Mutating a minibinder against a DUF4365 domain-containing protein

The target is a DUF4365 domain-containing protein from Bacteroidota.

Target sequence: MPNYPQRNENHVLENRSRNFLRRYLPQEWTSQDVEYDYGQDMLIEISENGEMRGLGLIIQLKASHTANVNPEFETLILRQQTYNYLWDRLEVVLLVKYVQEENEAYYKLLSEVQPPENPDQENFTIRIPKTNTISTLDWNVIVNYVREITDLKLNAVRNRRR

Starting binder: MMTEREQILEEMRAELESMLRKRERFERKLAAAGSKKERRRLKRRFRKQKVEFHSRFAELAKELDKVDQ

The predicted pose of the binder on its target:
Amino acid sequence: MPNYPQRNENHVLENRSRNFLRRYLPQEWTSQDVEYDYGQDMLIEISENGEMRGLGLIIQLKASHTANVNPEFETLILRQQTYNYLWDRLEVVLLVKYVQEENEAYYKLLSEVQPPENPDQENFTIRIPKTNTISTLDWNVIVNYVREITDLKLNAVRNRRR
Amino acid sequence: MMTEREQILEEMRAELESMLRKRERFERKLAAAGSKKERRRLKRRFRKQKVEFHSRFAELAKELDKVDQ
């Protein structure tokens, strides 16, 4: 008797990671799931005081069933191609790693990631301190960073022409 | 007198502006390049410039995070 097709366990894990993250995102923000060749992106529009401010945030979401063996940090593996693509974006990028067995996610701003030591390697590993928990994140810190970095990028474009 | 926070932000702005100028120059030279060897050399140089920018900007971002703690 042939086996029936099984749902891909990675699909289930990915859905759980997105659902977890949406529970902690501020309710008035909007999110759109996007699946590209570069991995899972969530496009976030930040709303403040009931206003859409034109501030965007990209969340690059990864997930694992089990936690990293070292209790001080989680690991997120990123393709060199994806890293370069995300850096070229105007939007601020937040890297998020969901760990199913802990039912927790960990975060790091892409801008805080040092470039890989070998620029020719196809993948590299980013360490995310386990003190950076989504469940305790003050999203106002993210909003302030997004606002200021977005302003810096726009001003740099304008001042370049001088 | 600028605060430490304002100094970090100004350095970040300067790094962004510098990198945008390097990208523009790279694109002009790439469009004018006549050989595959020259194109490869230009891409290698620009890649190195990006790595240096990413590293410098990452240090500034970490410092900004510390000041905001």
């Amino acid at each position: 008797m042939p086996n029936y097709p099984q749902r891909n366990e990675n699909h289930v894990l990915e859905n759980r990671s997105r659902n977890f993250l949406r529970r902690y995102l501020p309710q008035e923000w909007t999110s759109q799931d996007v699946e590209y060749d570069y991995g899972q992106d969530m496009l976030i529009e930040i709303s403040e005081n009931g206003e859409m401010r034109g501030l965007g945030l990209i969340i690059q979401l990864k997930a694992s069933h089990t936690a990293n063996v070292n209790p001080e940090f989680e690991t997120l593996i990123l393709r060199q191609q994806t890293y370069n693509y995300l850096w070229d974006r105007l939007e601020v990028v937040l890297l998020v790693k969901y760990v199913q067995e802990e039912n927790e996610a960990y975060y790091k701003l892409l801008s805080e990631v040092q470039p890989p030591e070998n620029p020719d390697q196809e993948n590299f590993t980013i360490r995310i301190p386990k003190t950076n928990t989504i469940s305790t994140l003050d999203w106002n810190v993210i909003v302030n960073y997004v606002r200021e970095i977005t302003d810096l990028k726009l001003n740099a474009v304008r001042n370049r022409r001088r | 007198m600028m605060t430490e926070r304002e100094q970090i932000l100004e350095e970040m702005r300067a790094e962004l502006e510098s990198m945008l100028r390097k990208r523009e120059r790279f694109e002009r030279k790439l469009a004018a390049a006549g050989s595959k060897k020259e194109r490869r050399r230009l891409k290698r140089r620009f890649r190195k410039q990006k790595v240096e920018f990413h590293s410098r900007f990452a240090e500034l971002a970490k410092e900004l995070d510390k000041v905001d703690q």

All structures and binding outcomes here are computed predictions, not measurements.

Problem: The starting binder is the first parent, the design a mutant is built from and compared with. What does E17A, in its first helix, do?

Solution: Predicted affinity falls sharply. The parent's Glu17 rests against target Asn159, which alanine may be too short to reach. The mutant cannot be placed reliably on the target, so its own contacts are unknown.

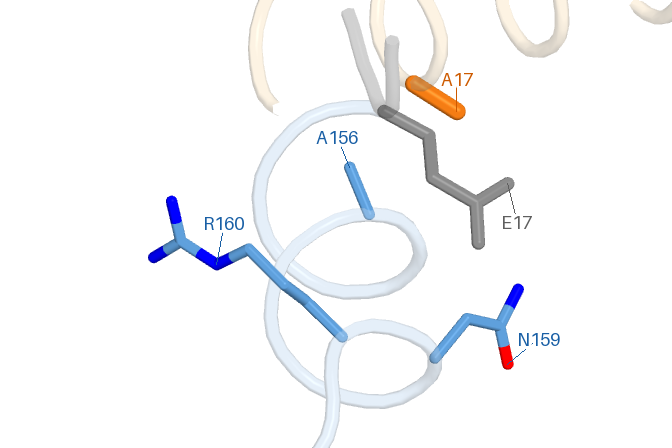
E17A near target Ala156, Asn159 and Arg160, with the old side chain in gray, the new one in orange and target residues in blue. These views use one predicted model apiece and draw its polar contacts as dashes; the text counts only contacts that most of the models share.

Problem: How does L9A, earlier in the same helix, fare?

Solution: It is predicted to bind far worse, with no dependable binding position. Binder Leu9 lies against target Glu148, and trimming it to a methyl group probably removes useful packing.

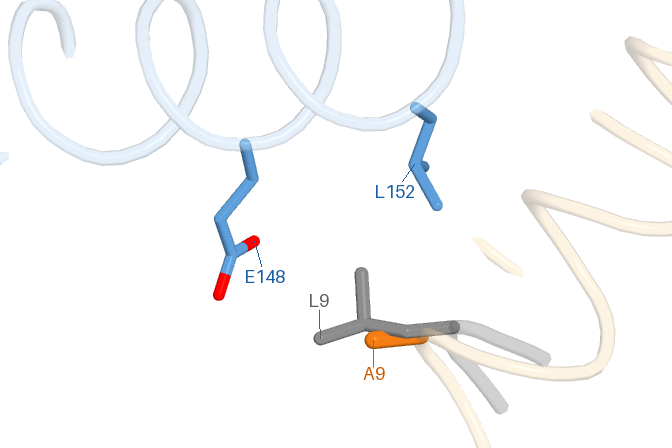
L9A beside target Glu148 and Leu152.

Problem: What happens with S55D, in the binder's second helix?

Solution: The mutation is predicted to destabilize the complex severely, leaving its geometry uncertain. Ser55 hydrogen bonds to target Gln114 and touches Pro115. A charged aspartate may be costly to pull out of water at this spot.

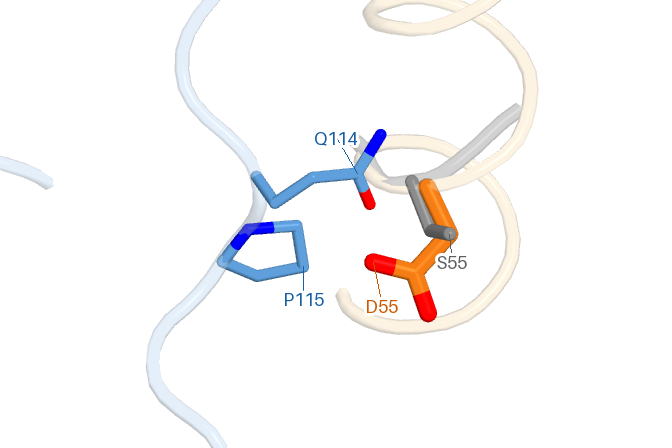
S55D overlaid on the parent's pose, with target Gln114 and Pro115.

Problem: What about L9M, which keeps binder position 9 hydrophobic?

Solution: The modelled interaction gets much weaker, and no clear arrangement emerges. Since neither alanine nor flexible methionine substitutes for leucine, its branched shape may matter, either against target Glu148 or within the binder's own fold.

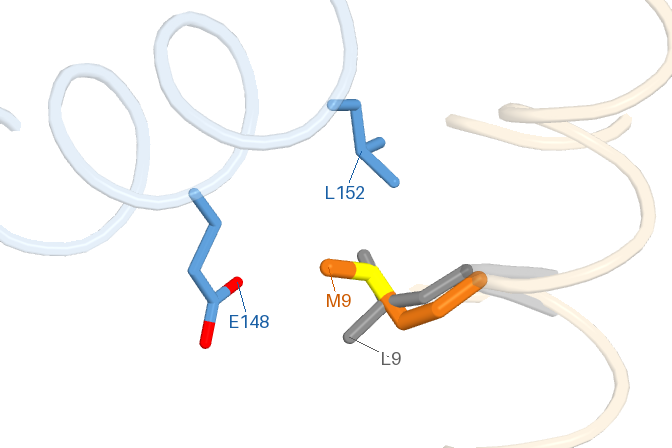
L9M next to target Glu148 and Leu152.

Problem: What comes of combining R13I and L16R in the first helix with H54Q in the second?

Solution: The trio is expected to reduce affinity greatly. In the parent, Arg13 touches target Leu152, and Leu16 touches Leu152 and Lys153. Binder His54 nestles among target Tyr83, Trp87 and Pro115, hydrogen bonding to the tyrosine. An arginine at 16 might repel Lys153, but without a trustworthy structure no single mutation can be blamed.

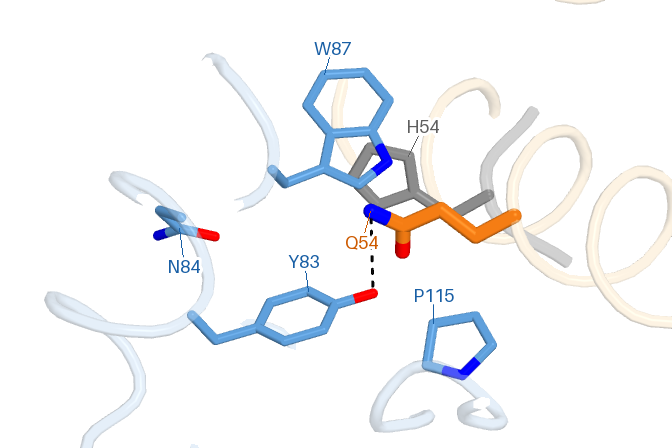
H54Q among target Tyr83, Asn84, Trp87 and Pro115.

Problem: How does the complex respond to K50Y, in the second helix?

Solution: Predicted affinity drops steeply, and the binder's placement becomes unclear. Lys50 forms a salt bridge with target Asp88. Neutral tyrosine cannot make that charge pair, which is a plausible cause.

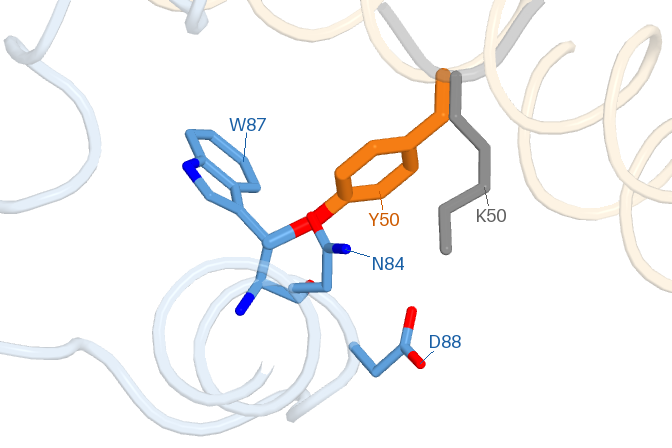
K50Y with target Asn84, Trp87 and Asp88.

Problem: What if L9A is paired with E17D in the first helix?

Solution: This mutant is predicted to bind much worse and finds no convincing fit. Aspartate keeps the charge of Glu17 but has less reach toward target Asn159. Since L9A alone already carries a large penalty, this says little about aspartate itself.

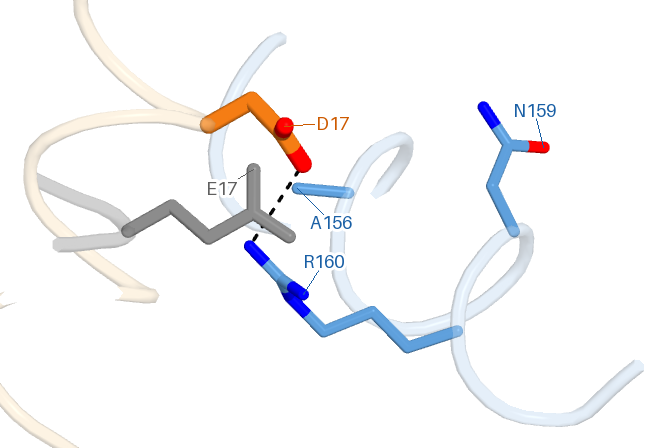
E17D near target Ala156, Asn159 and Arg160.

Problem: What do R5K in the first helix and K50N and F57M in the second do together?

Solution: They are predicted to destabilize the complex heavily. The parent's Arg5 and Lys50 form salt bridges with target Glu148 and Asp88, respectively, while its Phe57 leans on target Trp87 and Ser111. Shortening one cation, removing another and losing an aromatic ring could each contribute, but the mutant's structure is too uncertain to tell.

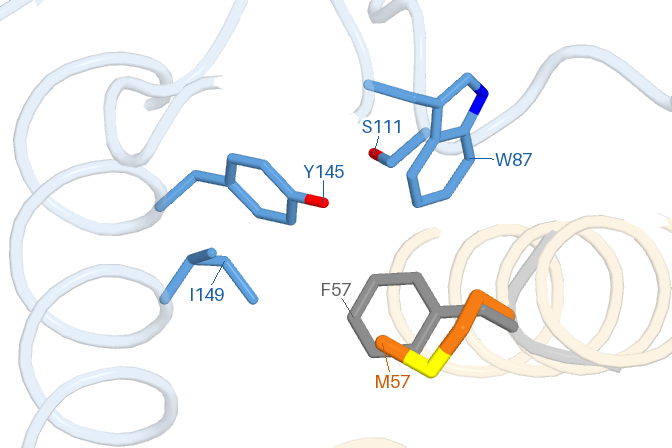
F57M overlaid on the parent's pose, with target Trp87, Ser111, Tyr145 and Ile149.

Problem: What does H54Q do by itself?

Solution: The modelled interaction gets weaker, and the binder has no well-defined position. Glutamine can still hydrogen bond, but in this parent the flat histidine ring may help seat the helix against target Tyr83, Trp87 and Pro115. The starting design remains the parent.

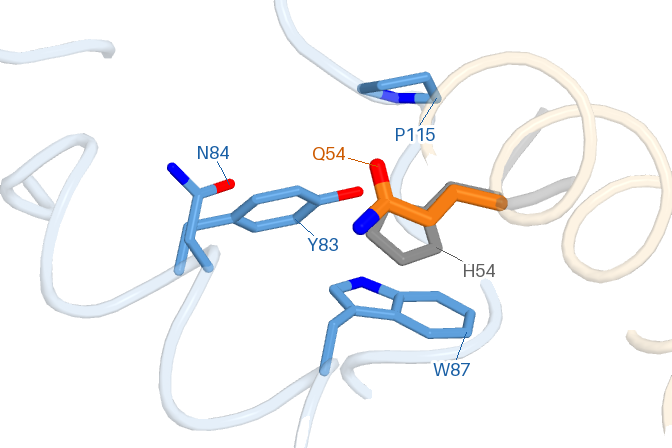
H54Q beside target Tyr83, Asn84, Trp87 and Pro115.

Problem: How does L16Y, in the first helix, compare?

Solution: Predicted affinity rises. Leu16 touches target Leu152 and Lys153, whereas Tyr16 touches Lys153 and Ala156, farther along the target helix. The broad ring probably covers the alanine and the lysine's hydrocarbon stem well, while its hydroxyl tolerates water. This mutant becomes the parent.

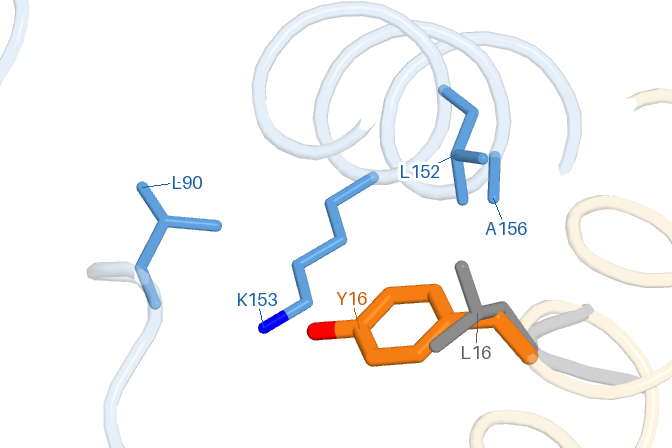
L16Y with target Leu90, Leu152, Lys153 and Ala156.

Problem: With Tyr16 in place, what do V51R and H54Q do in the second helix?

Solution: The pair is predicted to stabilize the complex. Where Val51 simply touches target Pro115, Arg51 lies against Pro119 and hydrogen bonds to the backbone of Pro116 and Glu117. Exposed loop carbonyls are natural partners for arginine. Binder Gln54 keeps histidine's packing partners but hydrogen bonds to target Asn84 instead of Tyr83. Elsewhere, binder Leu9 loses touch with Glu148.

Given the earlier result for H54Q, it is tempting to credit arginine, but the parent has changed too, and V51R is not tested alone. Both mutations carry forward.

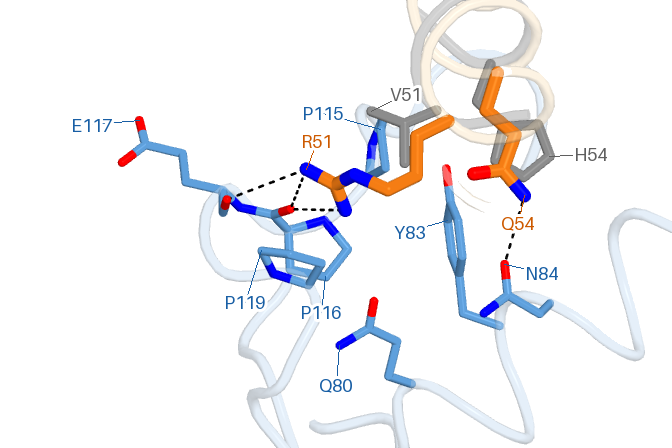
H54Q and V51R with target Tyr83, Asn84, Pro115, Pro116, Glu117 and Pro119.

Problem: What is the effect of Y16F in the first helix with R51Y and D65K in the second?

Solution: The mutant is predicted to bind worse and is set aside. Phe16 keeps tyrosine's contacts and adds target Leu152, and Lys65 turns a like-charge pairing with target Glu112 into a salt bridge. However, Tyr51 only rests on Pro115, without arginine's hydrogen bonds, and the backbone of binder Ser55 loses its bond to Gln114. These losses along the target loop may outweigh the apparent gains.

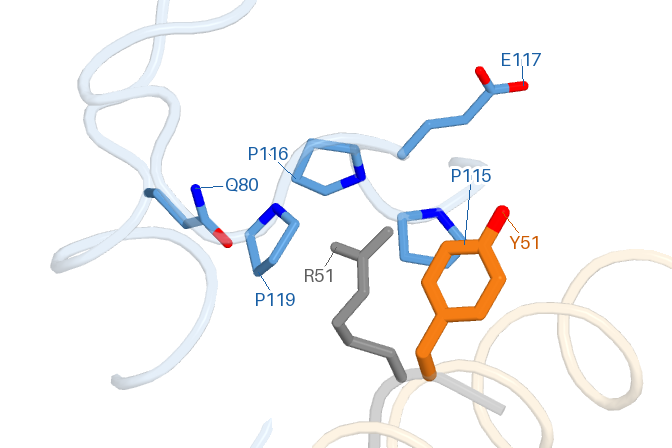
R51Y beside target Pro115, Pro116, Glu117 and Pro119.

Problem: What follows from reversing a charge on each helix, with E24K and R51E?

Solution: Predicted affinity plunges, and the binder can no longer be placed with confidence. The parent's Glu24 forms a salt bridge with target Arg160, which lysine would tend to repel. Glutamate at 51 cannot donate the hydrogen bonds that arginine gives the target backbone. Either change could be responsible.

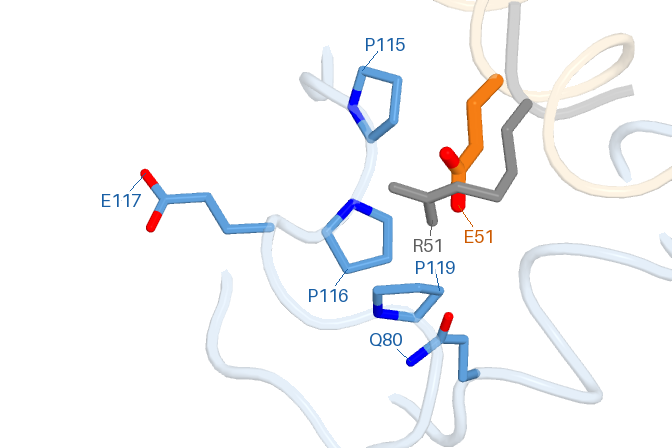
R51E near target Pro115, Pro116, Glu117 and Pro119.

Problem: How do R13Q and R21G in the first helix and A61S in the second fare?

Solution: They are expected to enhance affinity, and this mutant becomes the parent. Ser61 keeps alanine's packing against target Ser111 and Glu112, adding hydrogen bonds to Tyr145 and to the side chain and backbone of Ser111. Gln13 touches target Leu152 as arginine does. Gly21 only grazes target Arg160, replacing an arginine with no consistent contact.

Elsewhere, binder Leu9 regains Glu148, Glu17 takes over from Glu24 in packing against Arg160, and Arg47 loses its contacts with Pro119. The serine hydroxyl is an appealing explanation, although its effect is not isolated.

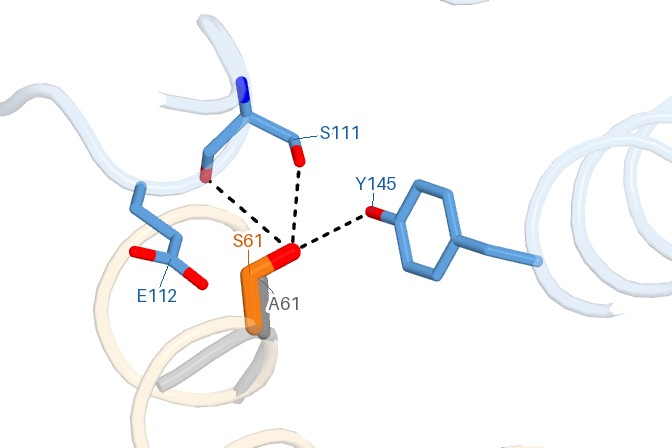
A61S with target Ser111, Glu112 and Tyr145.

Problem: What does Q54N, which shortens a second-helix side chain by one carbon, do?

Solution: The modelled interaction gets far weaker. Gln54 fits against target Tyr83, Trp87 and Pro115 and bonds to Asn84, while Asn54 instead bonds to the backbone of Asp88. The binder shifts, so that its Arg51 loses the bond to Glu117, Ala58 leaves Gln114 and Ser61 leaves Glu112. Asparagine seems too short to fill the site that glutamine or histidine occupies.

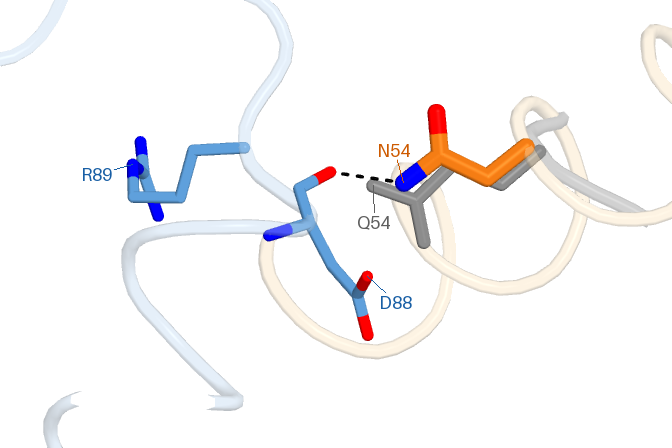
Q54N with the parent overlaid on the new pose, near target Asp88 and Arg89.

Problem: What about K50R, R51F and F57Y, all in the second helix?

Solution: This combination is predicted to bind far worse. Arg50 keeps the salt bridge to target Asp88 and also touches Asn84, and Tyr57 retains contact with Trp87 and Ser111. Phe51 lies along target Pro115, Pro116 and Glu117 without arginine's hydrogen bonds, and binder Ser55 loses its bonds to Gln114. As with tyrosine at 51, ring packing appears to be a poor substitute for polar contacts with this loop, though the other mutations may contribute.

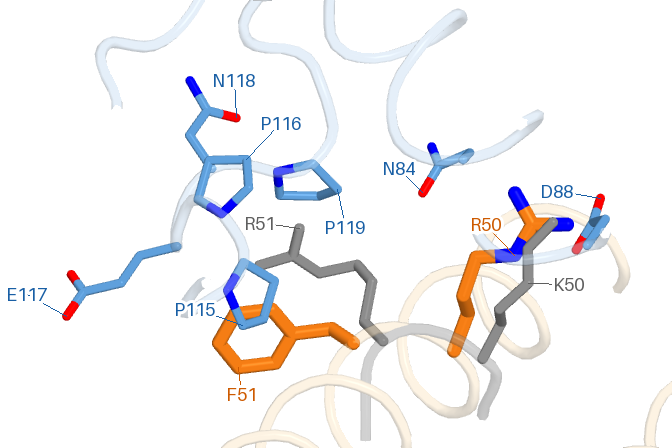
R51F and K50R with target Asn84, Asp88 and the loop from Pro115 to Pro119.

Problem: How do R47G, S55Q and K62H, along the same helix, affect the complex?

Solution: Predicted affinity is about unchanged, and the parent is kept. Gly47 gives up a salt bridge with target Asp120, His62 loses lysine's contact with Glu112, and binder Leu9 slips off Glu148. Gln55 lacks serine's side-chain bond to target Gln114 but keeps the backbone bond and the contact with Pro115. The contacts alone do not explain why these losses cost so little.

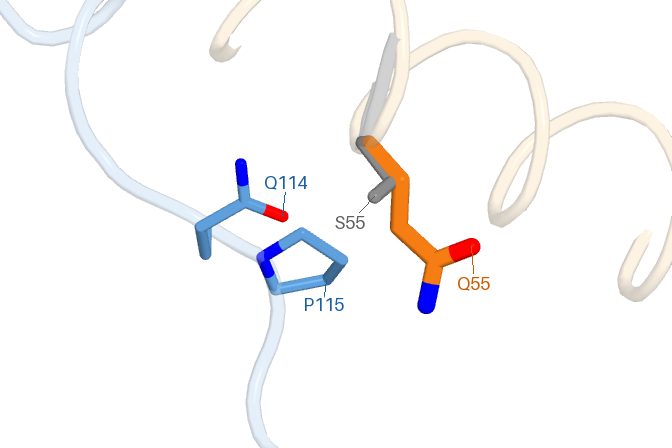
S55Q beside target Gln114 and Pro115.

The best design overall carries R13Q, L16Y, R21G, V51R, H54Q and A61S, and is predicted to bind far better than the starting binder.

Final binder: MMTEREQILEEMQAEYESMLGKRERFERKLAAAGSKKERRRLKRRFRKQKREFQSRFAELSKELDKVDQ

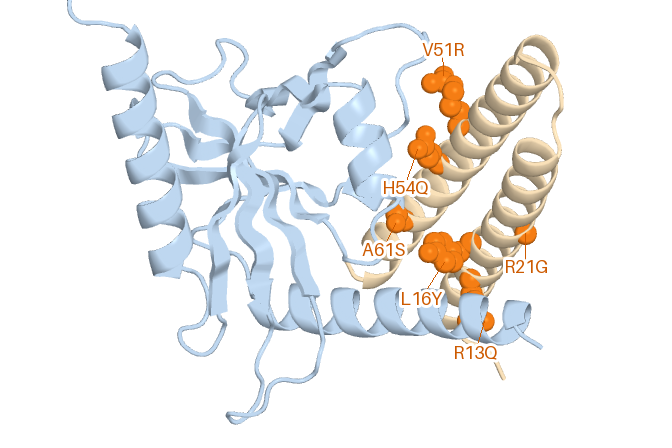
The final complex, with the target in pale blue, the binder in pale orange and side chains that differ from the start as orange spheres.

Along the binder's first helix, the predictions favor close packing against the target stretch from Glu148 to Arg160. That means leucine at 9, tyrosine at 16 over Lys153 and Ala156, and glutamate at 17 reaching Asn159. Binder Leu20 and Glu24 complete this face, though neither is tested alone.

Along the second helix, they favor well-placed hydrogen bonds: arginine at 51 for the target's loop backbone, glutamine at 54 for Asn84, and serine at 61 for Ser111 and Tyr145. Each arrives alongside other mutations, and glutamine is favored only in the company of Tyr16 and Arg51. The best model also keeps a positive charge at 50 opposite target Asp88, and aromatic rings at 53 and 57 against Trp87.

The predictions argue against alanine or methionine at 9, alanine at 17, tyrosine at 50, asparagine at 54 and aspartate at 55. From combined mutants, they also disfavor aromatic or acidic residues at 51, while positions 47 and 62 appear more forgiving.